# A nanobody against the acidic helix and loop of a PepSY domain-containing protein

The binder covered an acidic surface of a PepSY domain-containing protein from Alphaproteobacteria, made up of a helix, the stretch after it, and a neighboring loop between strands. All structures here were computed, and the outcomes reflect predictions about the interface rather than measured affinities.

Target sequence: MTEATEQTRRFSVQARHVDAHHARVLEETSFEAAAVAYAEEFGLPFADEHEMSVVVRDLDNGHQHSFRIDLDTGDTTATG

Starting nanobody: QVQLQESGGGLVQPGGSLRLSCAASGFTFSIRGMGWFRQAPGKEREFVAASNLRIGRTNYADSVKGRFTISTDNAKNTVYLQMNSLNSGDTAVYYCAARVRPAKGLRHPSAYDYWGQGTQVTVSS

Folding the sequences together gives this model.
């Protein structure tokens, strides 16, 4: 069997400037993957903004990282 | 499990227009984004346009911005590339691509899981 996949973890993701009750829970393989998936689903269409800042928290251990995401390319930069 | 078929290529004069189509079949519900790339002889495949099919966000290579428009017809599982004000630099084989996962590097071919066979666009006087 050559089709093993990476394990996913549960993450809470939210845009930096919104309350935690607007956060979304995603199952992804990494903090960065969760940030990218969030931006794809909740990034604003047709907005002049080309980037989004998000906070990602691992729901098992509470560790948290922040990212800035390019909404056109999905590319990320860690910001904290 | 996704098949893509491009159509609409051909010969056109400078300043002319073409509309390319990409019909998707198979597990189309899994598609999260689609893009168009092109490749001229002796050059690397380059990004043209992409659409996030979840929220409709689009983006374009600088060389085509304002001239090309990507759009979708969900009832037909089809994505279009309207190409206006064509010039000789647009001559290439145009490829449709689809991805089934969120990805970074969306202007790079490696972000896409499925590809069509390509359709030739030739701009000449």
């Amino acid at each position: 069997m050559t089709e093993a996949t990476e394990q996913t973890r549960r993450f809470s993701v939210q845009a930096r400037h919104v309350d935690a009750h607007h956060a979304r829970v995603l199952e992804e393989t990494s903090f960065e993957a969760a940030a990218v998936a969030y931006a794809e689903e909740f990034g604003l269409p047709f907005a002049d903004e080309h980037e989004m800042s998000v906070v990602v928290r691992d729901l098992d251990n509470g560790h948290q990282h922040s990212f800035r995401i390019d909404l056109d390319t999905g590319d990320t930069t860690a910001t904290g | 499990q996704v098949q893509l078929q491009e159509s609409g290529g051909g010969l056109v004069q400078p300043g002319g227009s073409l509309r390319l189509s990409c019909a998707a079949s198979g597990f189309t519900f899994s598609i999260r984004g689609m893009g168009w790339f092109r490749q001229a002889p002796g050059k690397e495949r380059e990004f043209v346009a992409a659409s996030n099919l979840r929220i409709g966000r689009t983006n374009y290579a600088d060389s085509v911005k304002g001239r090309f428009t990507i759009s979708t017809d969900n009832a037909k599982n089809t994505v279009y590339l309207q190409m206006n004000s064509l010039n000789s630099g647009d001559t290439a084989v145009y490829y449709c691509a689809a991805r089934v996962r969120p990805a970074k590097g969306l202007r790079h071919p490696s972000a896409y899981d499925y590809w069509g066979q390509g359709t030739q666009v030739t701009v000449s006087s």

Residues are numbered sequentially along each chain, not by an antibody scheme. In the starting model, the binder's Arg32 in CDR1 and Arg99 in CDR3 formed salt bridges with target Glu40. CDR2 ran from the end of the helix to target Asp72, while CDR3 spanned the helix and the loop around target Thr73. Each mutant was built from and compared with the current lead, initially the starting nanobody.

## The target's Asp72 loop and its neighbors

N59S+A103I had a strongly negative predicted effect. Binder Asn59 had rested against target Asp72 and hydrogen-bonded to its backbone, while Ala103 only grazed Val36, Glu40, Thr73 and Gly74. Serine may have been too short to keep that contact, or isoleucine too bulky between helix and loop. The mutant could not be placed reliably on the target, and neither change was isolated.

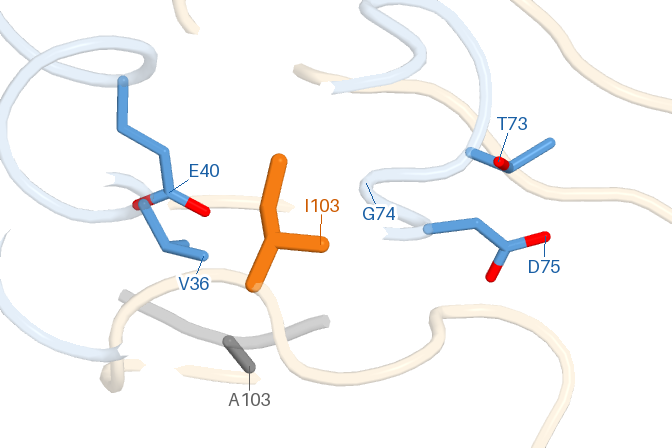
A103I near target Val36, Glu40 and Thr73, with the old side chain in gray, the new one in orange and target residues in blue. The close-ups each come from a single predicted structure, whose polar contacts are dashed; the discussion ignores those that don't recur across predictions.

G56V+N59K was also expected to hurt badly. Binder Gly56 made no consistent contact, but glycine permits backbone turns that valine resists. Lysine at 59 might seem a natural partner for target Asp72, yet no dependable complex emerged to show such a pairing.

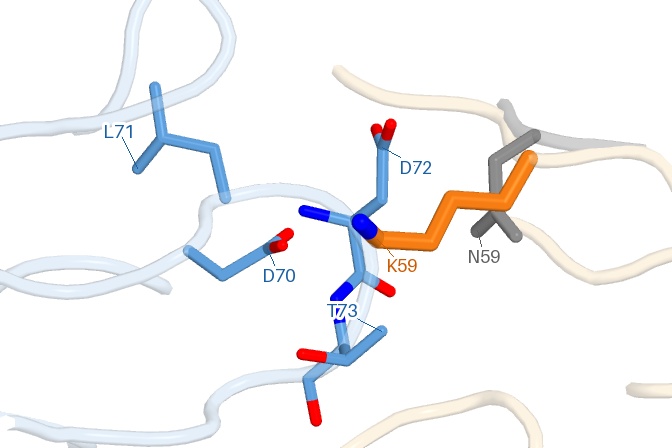
N59K beside target Leu71, Asp72 and Thr73, with the mutant overlaid on the earlier design's pose.

For R54L+A103V+K104Y+G105K, the predicted effect was negative. The changes removed the salt bridges from binder Arg54 to target Glu41 and from Lys104 to Glu32. They also added bulk at Ala103 and at Gly105, whose backbone had hydrogen-bonded to target Thr73 and Asp75. The mutant's placement was uncertain, and the loss could not be assigned to any one change.

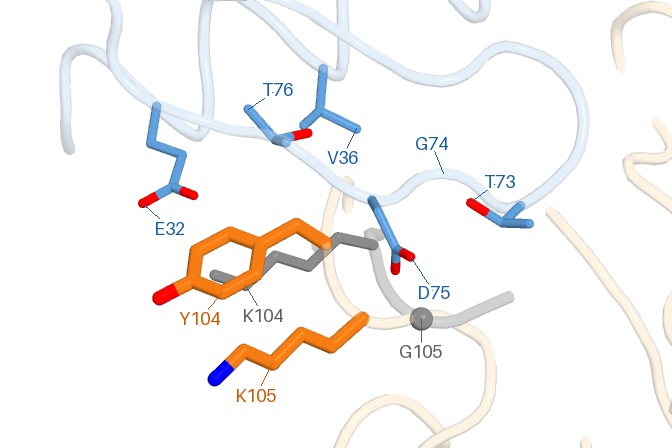
K104Y+G105K among target Glu32, Thr73, Gly74 and Asp75.

## CDR2 at the end of the helix

I55L was expected to help greatly. Binder Ile55 had lain against target Gly43 alone, whereas leucine also reached Glu40 and Leu44. Leucine branches farther from the backbone, which probably let it settle more fully against the end of the helix.

Its neighbors adjusted as well. Binder Asn52 exchanged a hydrogen bond to the backbone of target Glu40 for one to its side chain, Arg54 came against Glu40, and Arg57 traded a backbone bond at Leu44 for one at Phe46. In CDR3, Lys104 lost contact with target Gly74. This mutant became the current lead.

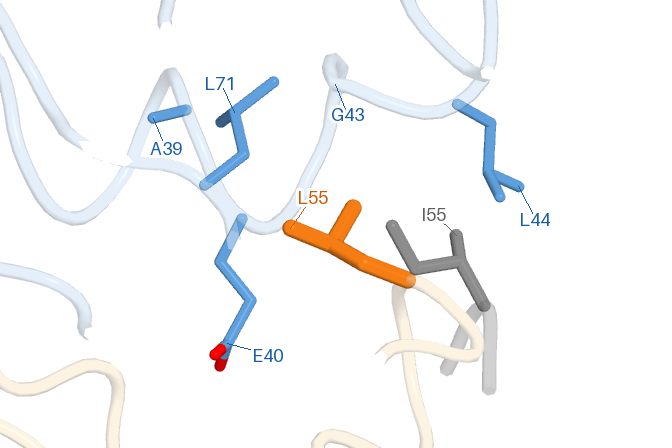
I55L near target Glu40, Gly43 and Leu44, with the old binder overlaid on the new pose.

N52Q+P109L had a negative predicted effect. The longer glutamine at binder position 52 gave up the hydrogen bond to target Glu40 and bonded instead to the backbone of Leu71 and Asp72, while Arg54 shifted from Glu40 toward Glu41. Asparagine may simply have been the better length. Position 109 had no lasting contact as either residue, though replacing its proline could have altered CDR3.

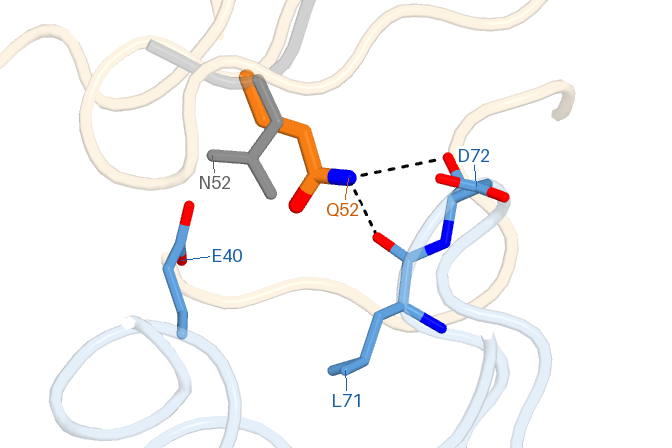
N52Q with target Glu40, Leu71 and Asp72.

## Along the helix face

The single change P102T was expected to hurt severely. Binder Pro102 had sat against target Val36 and Ala37, a small nonpolar patch on the helix, and with threonine there was no reliable binding arrangement. Proline offers a compact hydrocarbon ring and restrains the backbone, so the loss may have involved both surface fit and the shape of CDR3.

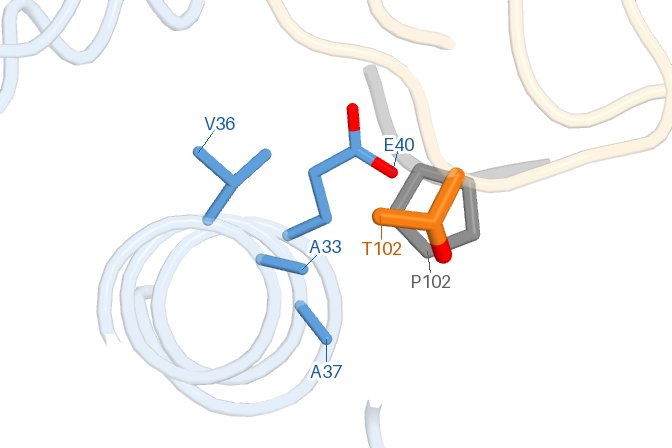
P102T facing target Ala33, Val36, Ala37 and Glu40.

With N52I+G105S, the predicted effect was negative. Isoleucine at binder position 52 still touched target Glu40 but could not hydrogen-bond through its side chain. Gly105, which in the current lead made a backbone hydrogen bond with target Gly74, became a serine that only skimmed the loop. Binder Arg32 also lost its packing against Glu40, and Asn59 against Thr73. Either missing hydrogen bond could have contributed.

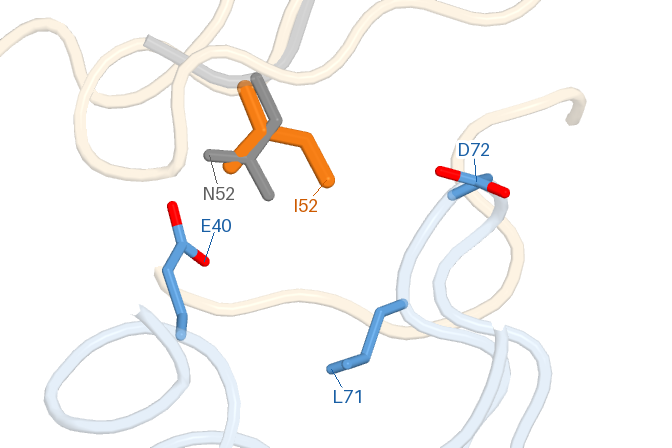
N52I near target Glu40, Leu71 and Asp72.

R54K+P102A+K104S+R107P was expected to do considerable harm. Lysine kept the charge of binder Arg54, but Ser104 could not reproduce the salt bridge to target Glu32, and proline replaced the Arg107 side chain that had leaned on Thr73. The proline at 102 was also gone, and its replacement by threonine had already been costly alone. The modelled complex was too uncertain to separate these effects.

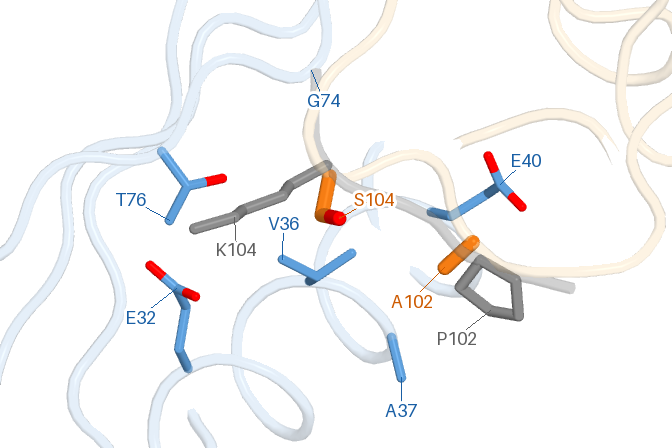
P102A+K104S near target Glu32, Val36, Ala37 and Thr76, with the mutant superposed on the earlier design's pose.

## Between the target's Ala47 and Asp72

R57Y+P102G had a large negative predicted effect. Binder Arg57 had hydrogen-bonded to the backbone of target Phe46, Ala47 and Glu49, lain along Leu71 and Asp72, and formed a salt bridge with Asp72. Tyrosine was unlikely to reproduce that network, and glycine at 102 removed the ring that met the helix. No convincing placement was found.

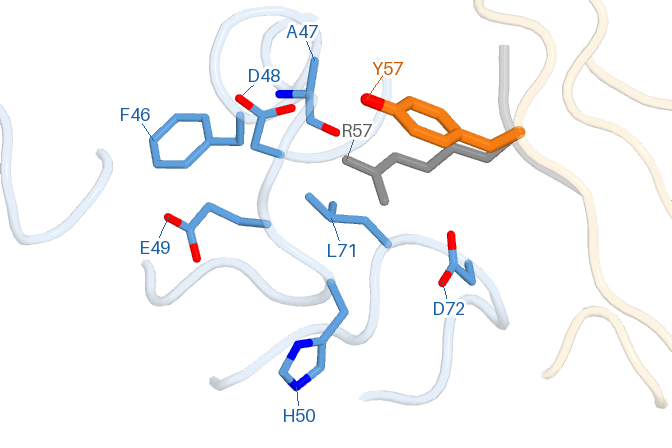
R57Y near target Phe46, Ala47, Glu49 and Asp72, with the mutant set on the earlier design's pose.

R57Y alone was likewise expected to hurt badly. Even with binder Pro102 intact, the mutant had no dependable position on the target, so the tyrosine was sufficient for a large loss. A rigid aromatic ring probably fitted poorly among the backbone oxygens and the Asp72 carboxylate that had accepted hydrogen bonds from arginine.

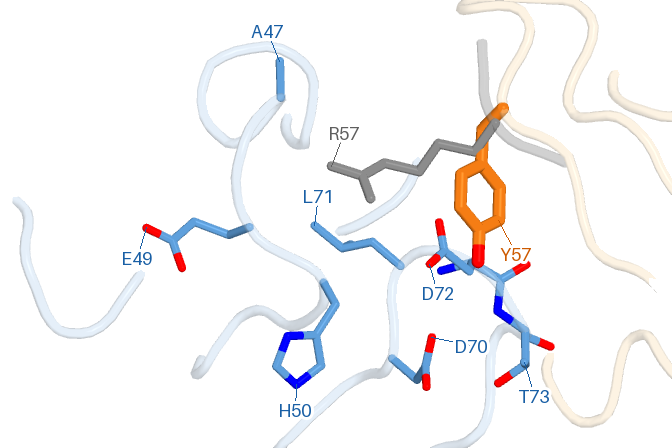
R57Y among target Ala47, Glu49, Leu71 and Asp72, shown on the earlier design's pose.

## Contacts shared across the helix and loop

The predicted effect of S30R+L55I+K104Y+G105K was strongly negative. Binder Ser30 in CDR1 had no regular target contact. L55I undid the earlier gain at the helix end, while the CDR3 pair replaced the lysine touching target Glu32 and Thr76 and the glycine bonded to Gly74. The reversal was a likely contributor, but the unresolved complex left the other changes open.

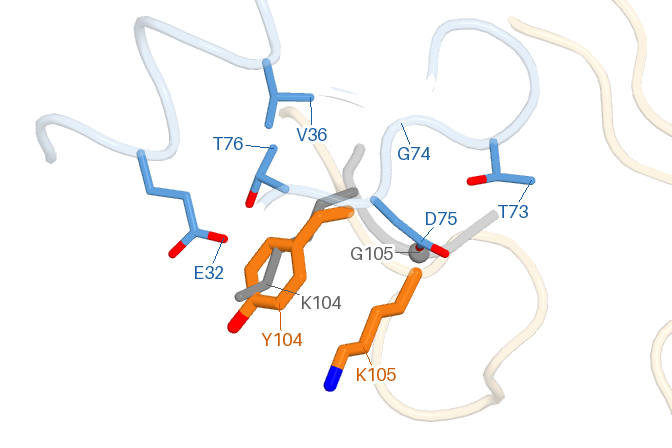
K104Y+G105K near target Glu32, Gly74 and Thr76.

R32K+R57N+R99Y+K104Y was expected to hurt greatly. It altered the binder's salt-bridging residues across the site: Arg32 at target Glu40 and Glu41, Arg57 at Asp72, Arg99 at Glu40, and Lys104 at Glu32. Only position 32 stayed positive. Removing so much charge opposite an acidic surface may explain the lack of a reliable complex, without showing that each bridge was needed.

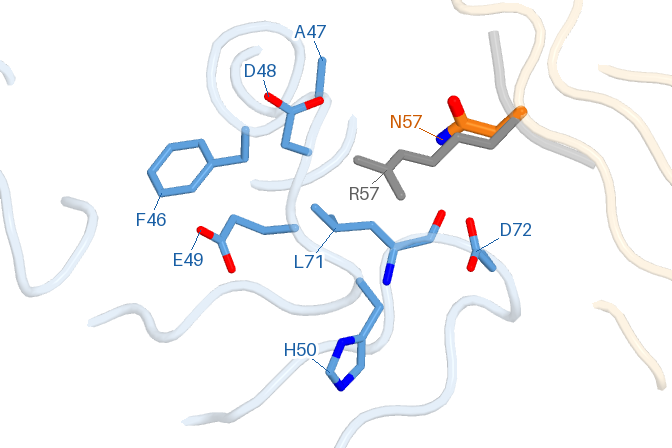
R57N near target Ala47, Glu49, Leu71 and Asp72, with the mutant placed on the earlier design's pose.

R54M+L106W had a positive predicted effect. Methionine at binder position 54 gave up the salt bridge to target Glu41 but lay against both Glu40 and Glu41, whose side chains have nonpolar stems. Tryptophan at 106 kept leucine's contacts with Thr73 and Gly74, including the backbone hydrogen bond to Thr73, and extended to Glu40 and Asp72.

Binder Leu55 moved from target Leu44 to Leu71, Pro102 gained Ala33, and Asn59 drew away from Asp72 and Thr73. The broad indole ring plausibly filled space between helix and loop, though the gain belonged to the pair. Both changes were carried into the current lead.

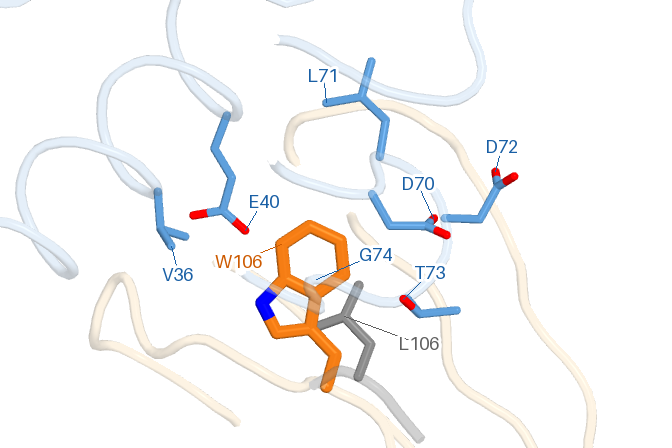
L106W among target Glu40, Asp72, Thr73 and Gly74.

R57N+N59V+G105R+Y114G was expected to help. Binder Asn57 replaced arginine's salt bridge with a hydrogen bond to target Asp72, kept touching Leu71, and bonded to the backbone of Ala47 and Leu71. A compact polar side chain could therefore serve here without a charge. Val59 rested against Asp72, which asparagine had by then only brushed. Arg105 kept the backbone bond to Gly74, and position 114 made no steady contact before or after.

Elsewhere, binder Trp106 gained target Leu71 and Arg107 formed a salt bridge with Asp75, while Lys104 lost Glu32 altogether. Closer contact around the loop may have outweighed the lost bridges. The changes went forward together as the current lead, with their individual contributions unknown.

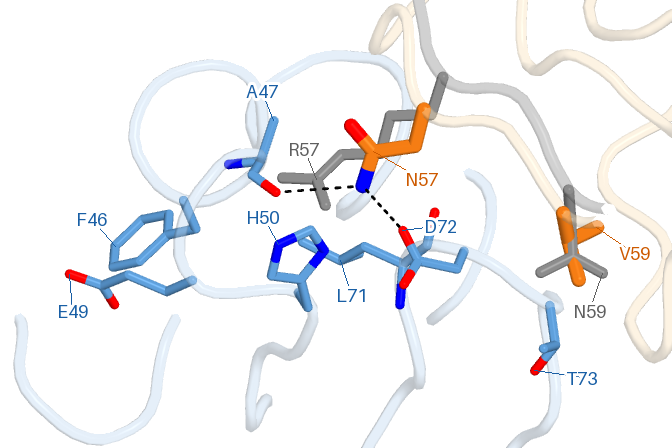
R57N+N59V beside target Ala47, Leu71 and Asp72.

## Around the target's Leu71 and Thr76

M54I+L55F+N57R+A103S carried a large negative predicted effect. Binder Ile54 lost target Glu41, while Phe55 added Ala39 and Leu44. Arg57 restored the salt bridge to Asp72, but bonded to the backbone of Glu49 instead of Ala47 and Leu71. Position 103 still only grazed Val36, and Lys104 touched Glu32 again.

Binder Trp106, however, lost both Glu40 and Leu71. The bulkier CDR2 residues may have crowded it away from them. Added contacts and a recovered salt bridge did not ensure a better prediction.

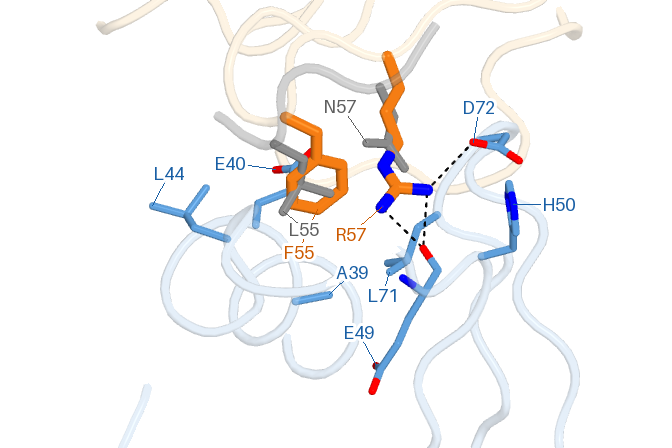
L55F+N57R near target Ala39, Glu40, Leu44, Leu71 and Asp72.

On its own, K104I was expected to hurt severely. In the current lead, binder Lys104 touched only target Thr76, so the contacts did not explain why the mutant had no credible placement. Lysine's charge may have complemented the acidic surface from a distance, or a side chain branched near the backbone may have distorted CDR3.

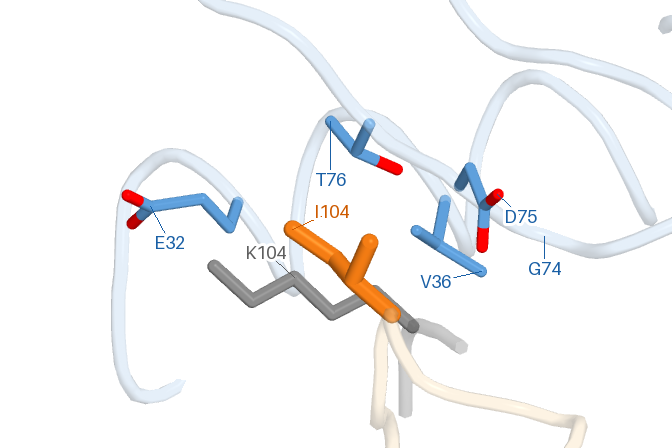
K104I near target Glu32, Asp75 and Thr76, with the mutant aligned to the earlier design's pose.

For M54L+N57R+R105K+W106I, the predicted effect was strongly negative. Isoleucine was probably too small to match binder Trp106's reach from target Glu40 to the Leu71 loop. The mutant also replaced Met54 at the helix and Asn57 at Asp72, and swapped one basic residue for another beside Gly74. With no trustworthy complex, the missing tryptophan remained only a suspect.

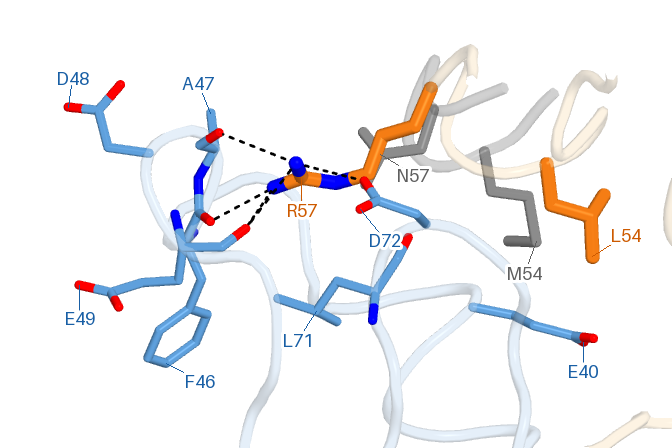
M54L+N57R with target Glu40, Ala47, Leu71 and Asp72.

## The acidic face around Glu40

L55Y+N57D+T58I+R99Q was expected to hurt substantially. Aspartate at binder position 57 put a negative charge where asparagine had bonded to target Asp72, and Gln99 removed a salt bridge to Glu40. Tyrosine enlarged the side chain beside Gly43 and Leu71, while Thr58 had only skimmed Asp72. Charge repulsion and crowding were both plausible, but the mutant's position was too uncertain to tell.

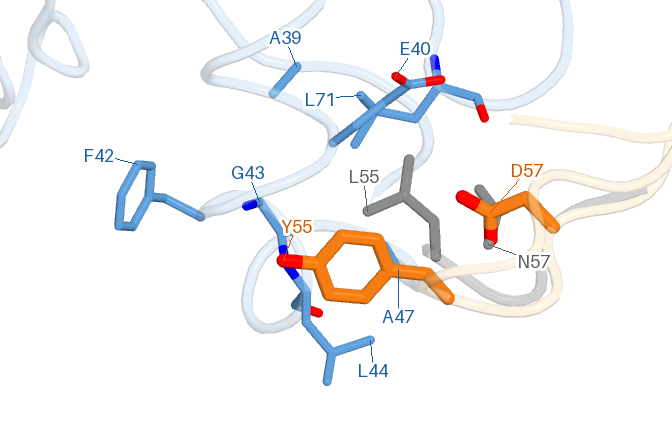
L55Y+N57D near target Glu40, Gly43, Ala47 and Leu71, with the mutant overlaid on the earlier design's pose.

M54R+P102I+R105Y+R107S had a markedly negative predicted effect. Arginine returned to binder position 54 beside target Glu40 and Glu41, but CDR3 lost the proline against Ala33, Val36 and Ala37, the charge at 105, and Arg107's salt bridge to Asp75. No reliable complex formed in the model. This was consistent with a preference for Pro102, although the other changes prevented a separate verdict.

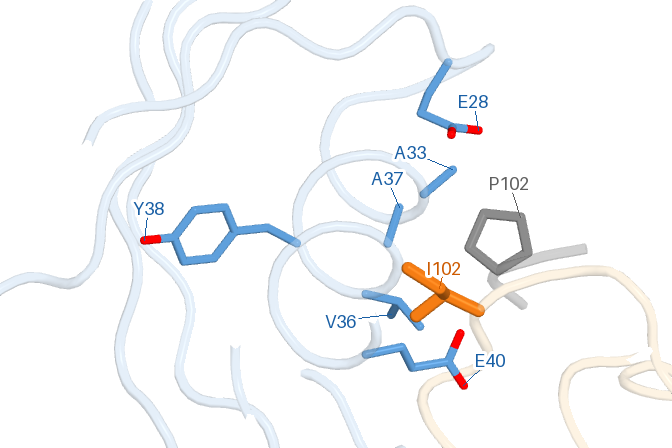
P102I facing target Ala33, Val36 and Ala37, with the mutant shown on the earlier design's pose.

## The resulting interface

The best design overall carried R54M+I55L+R57N+N59V+G105R+L106W+Y114G. Its predicted improvement over the starting nanobody was large, and its interface was modelled with confidence.

Final nanobody: QVQLQESGGGLVQPGGSLRLSCAASGFTFSIRGMGWFRQAPGKEREFVAASNLMLGNTVYADSVKGRFTISTDNAKNTVYLQMNSLNSGDTAVYYCAARVRPAKRWRHPSAYDGWGQGTQVTVSS

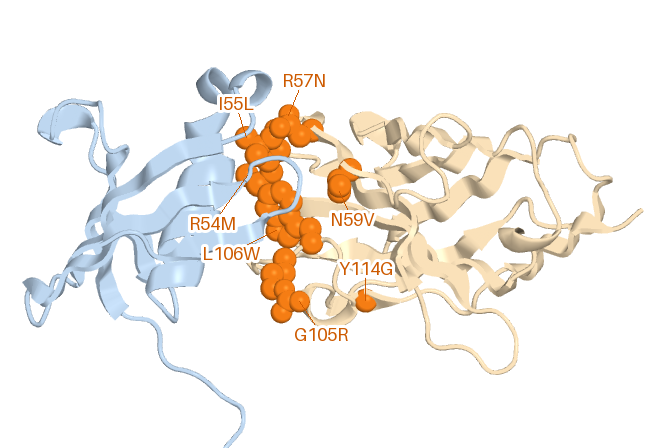
The whole final complex, with the target in pale blue, the binder in pale orange and side chains that differ from the start as orange spheres.

## What the predictions favor on this surface

The predictions favored a close nonpolar fit along the helix, supported by polar contacts to its acidic residues. The clearest preferences, each tested by a single change, were leucine over isoleucine at binder position 55, proline over threonine at 102, lysine over isoleucine at 104, and arginine over tyrosine at 57.

In the best model, target Glu40 was the center of the site. It was met by the basic Arg32 and Arg99, the short hydrogen-bonding Asn52, and the nonpolar surfaces of Met54, Leu55 and Trp106. The tryptophan spanned the gap to the target's loop, where binder Asn57 bonded to Asp72, Val59 rested against it, and Arg107 paired with Asp75. Positions 105 and 106 held that loop through backbone hydrogen bonds. The choices of Met54, Asn57, Val59, Arg105 and Trp106 were supported only in combination.

The predictions argued against replacing Pro102 or Lys104 and against tyrosine at 57. Less directly, they discouraged aromatic residues at 55, an acid at 57, a smaller side chain in place of Trp106, and removing the positive charges around Glu40. Some salt bridges were given up in designs that improved, so the fit of the side chains appeared to matter alongside their charge.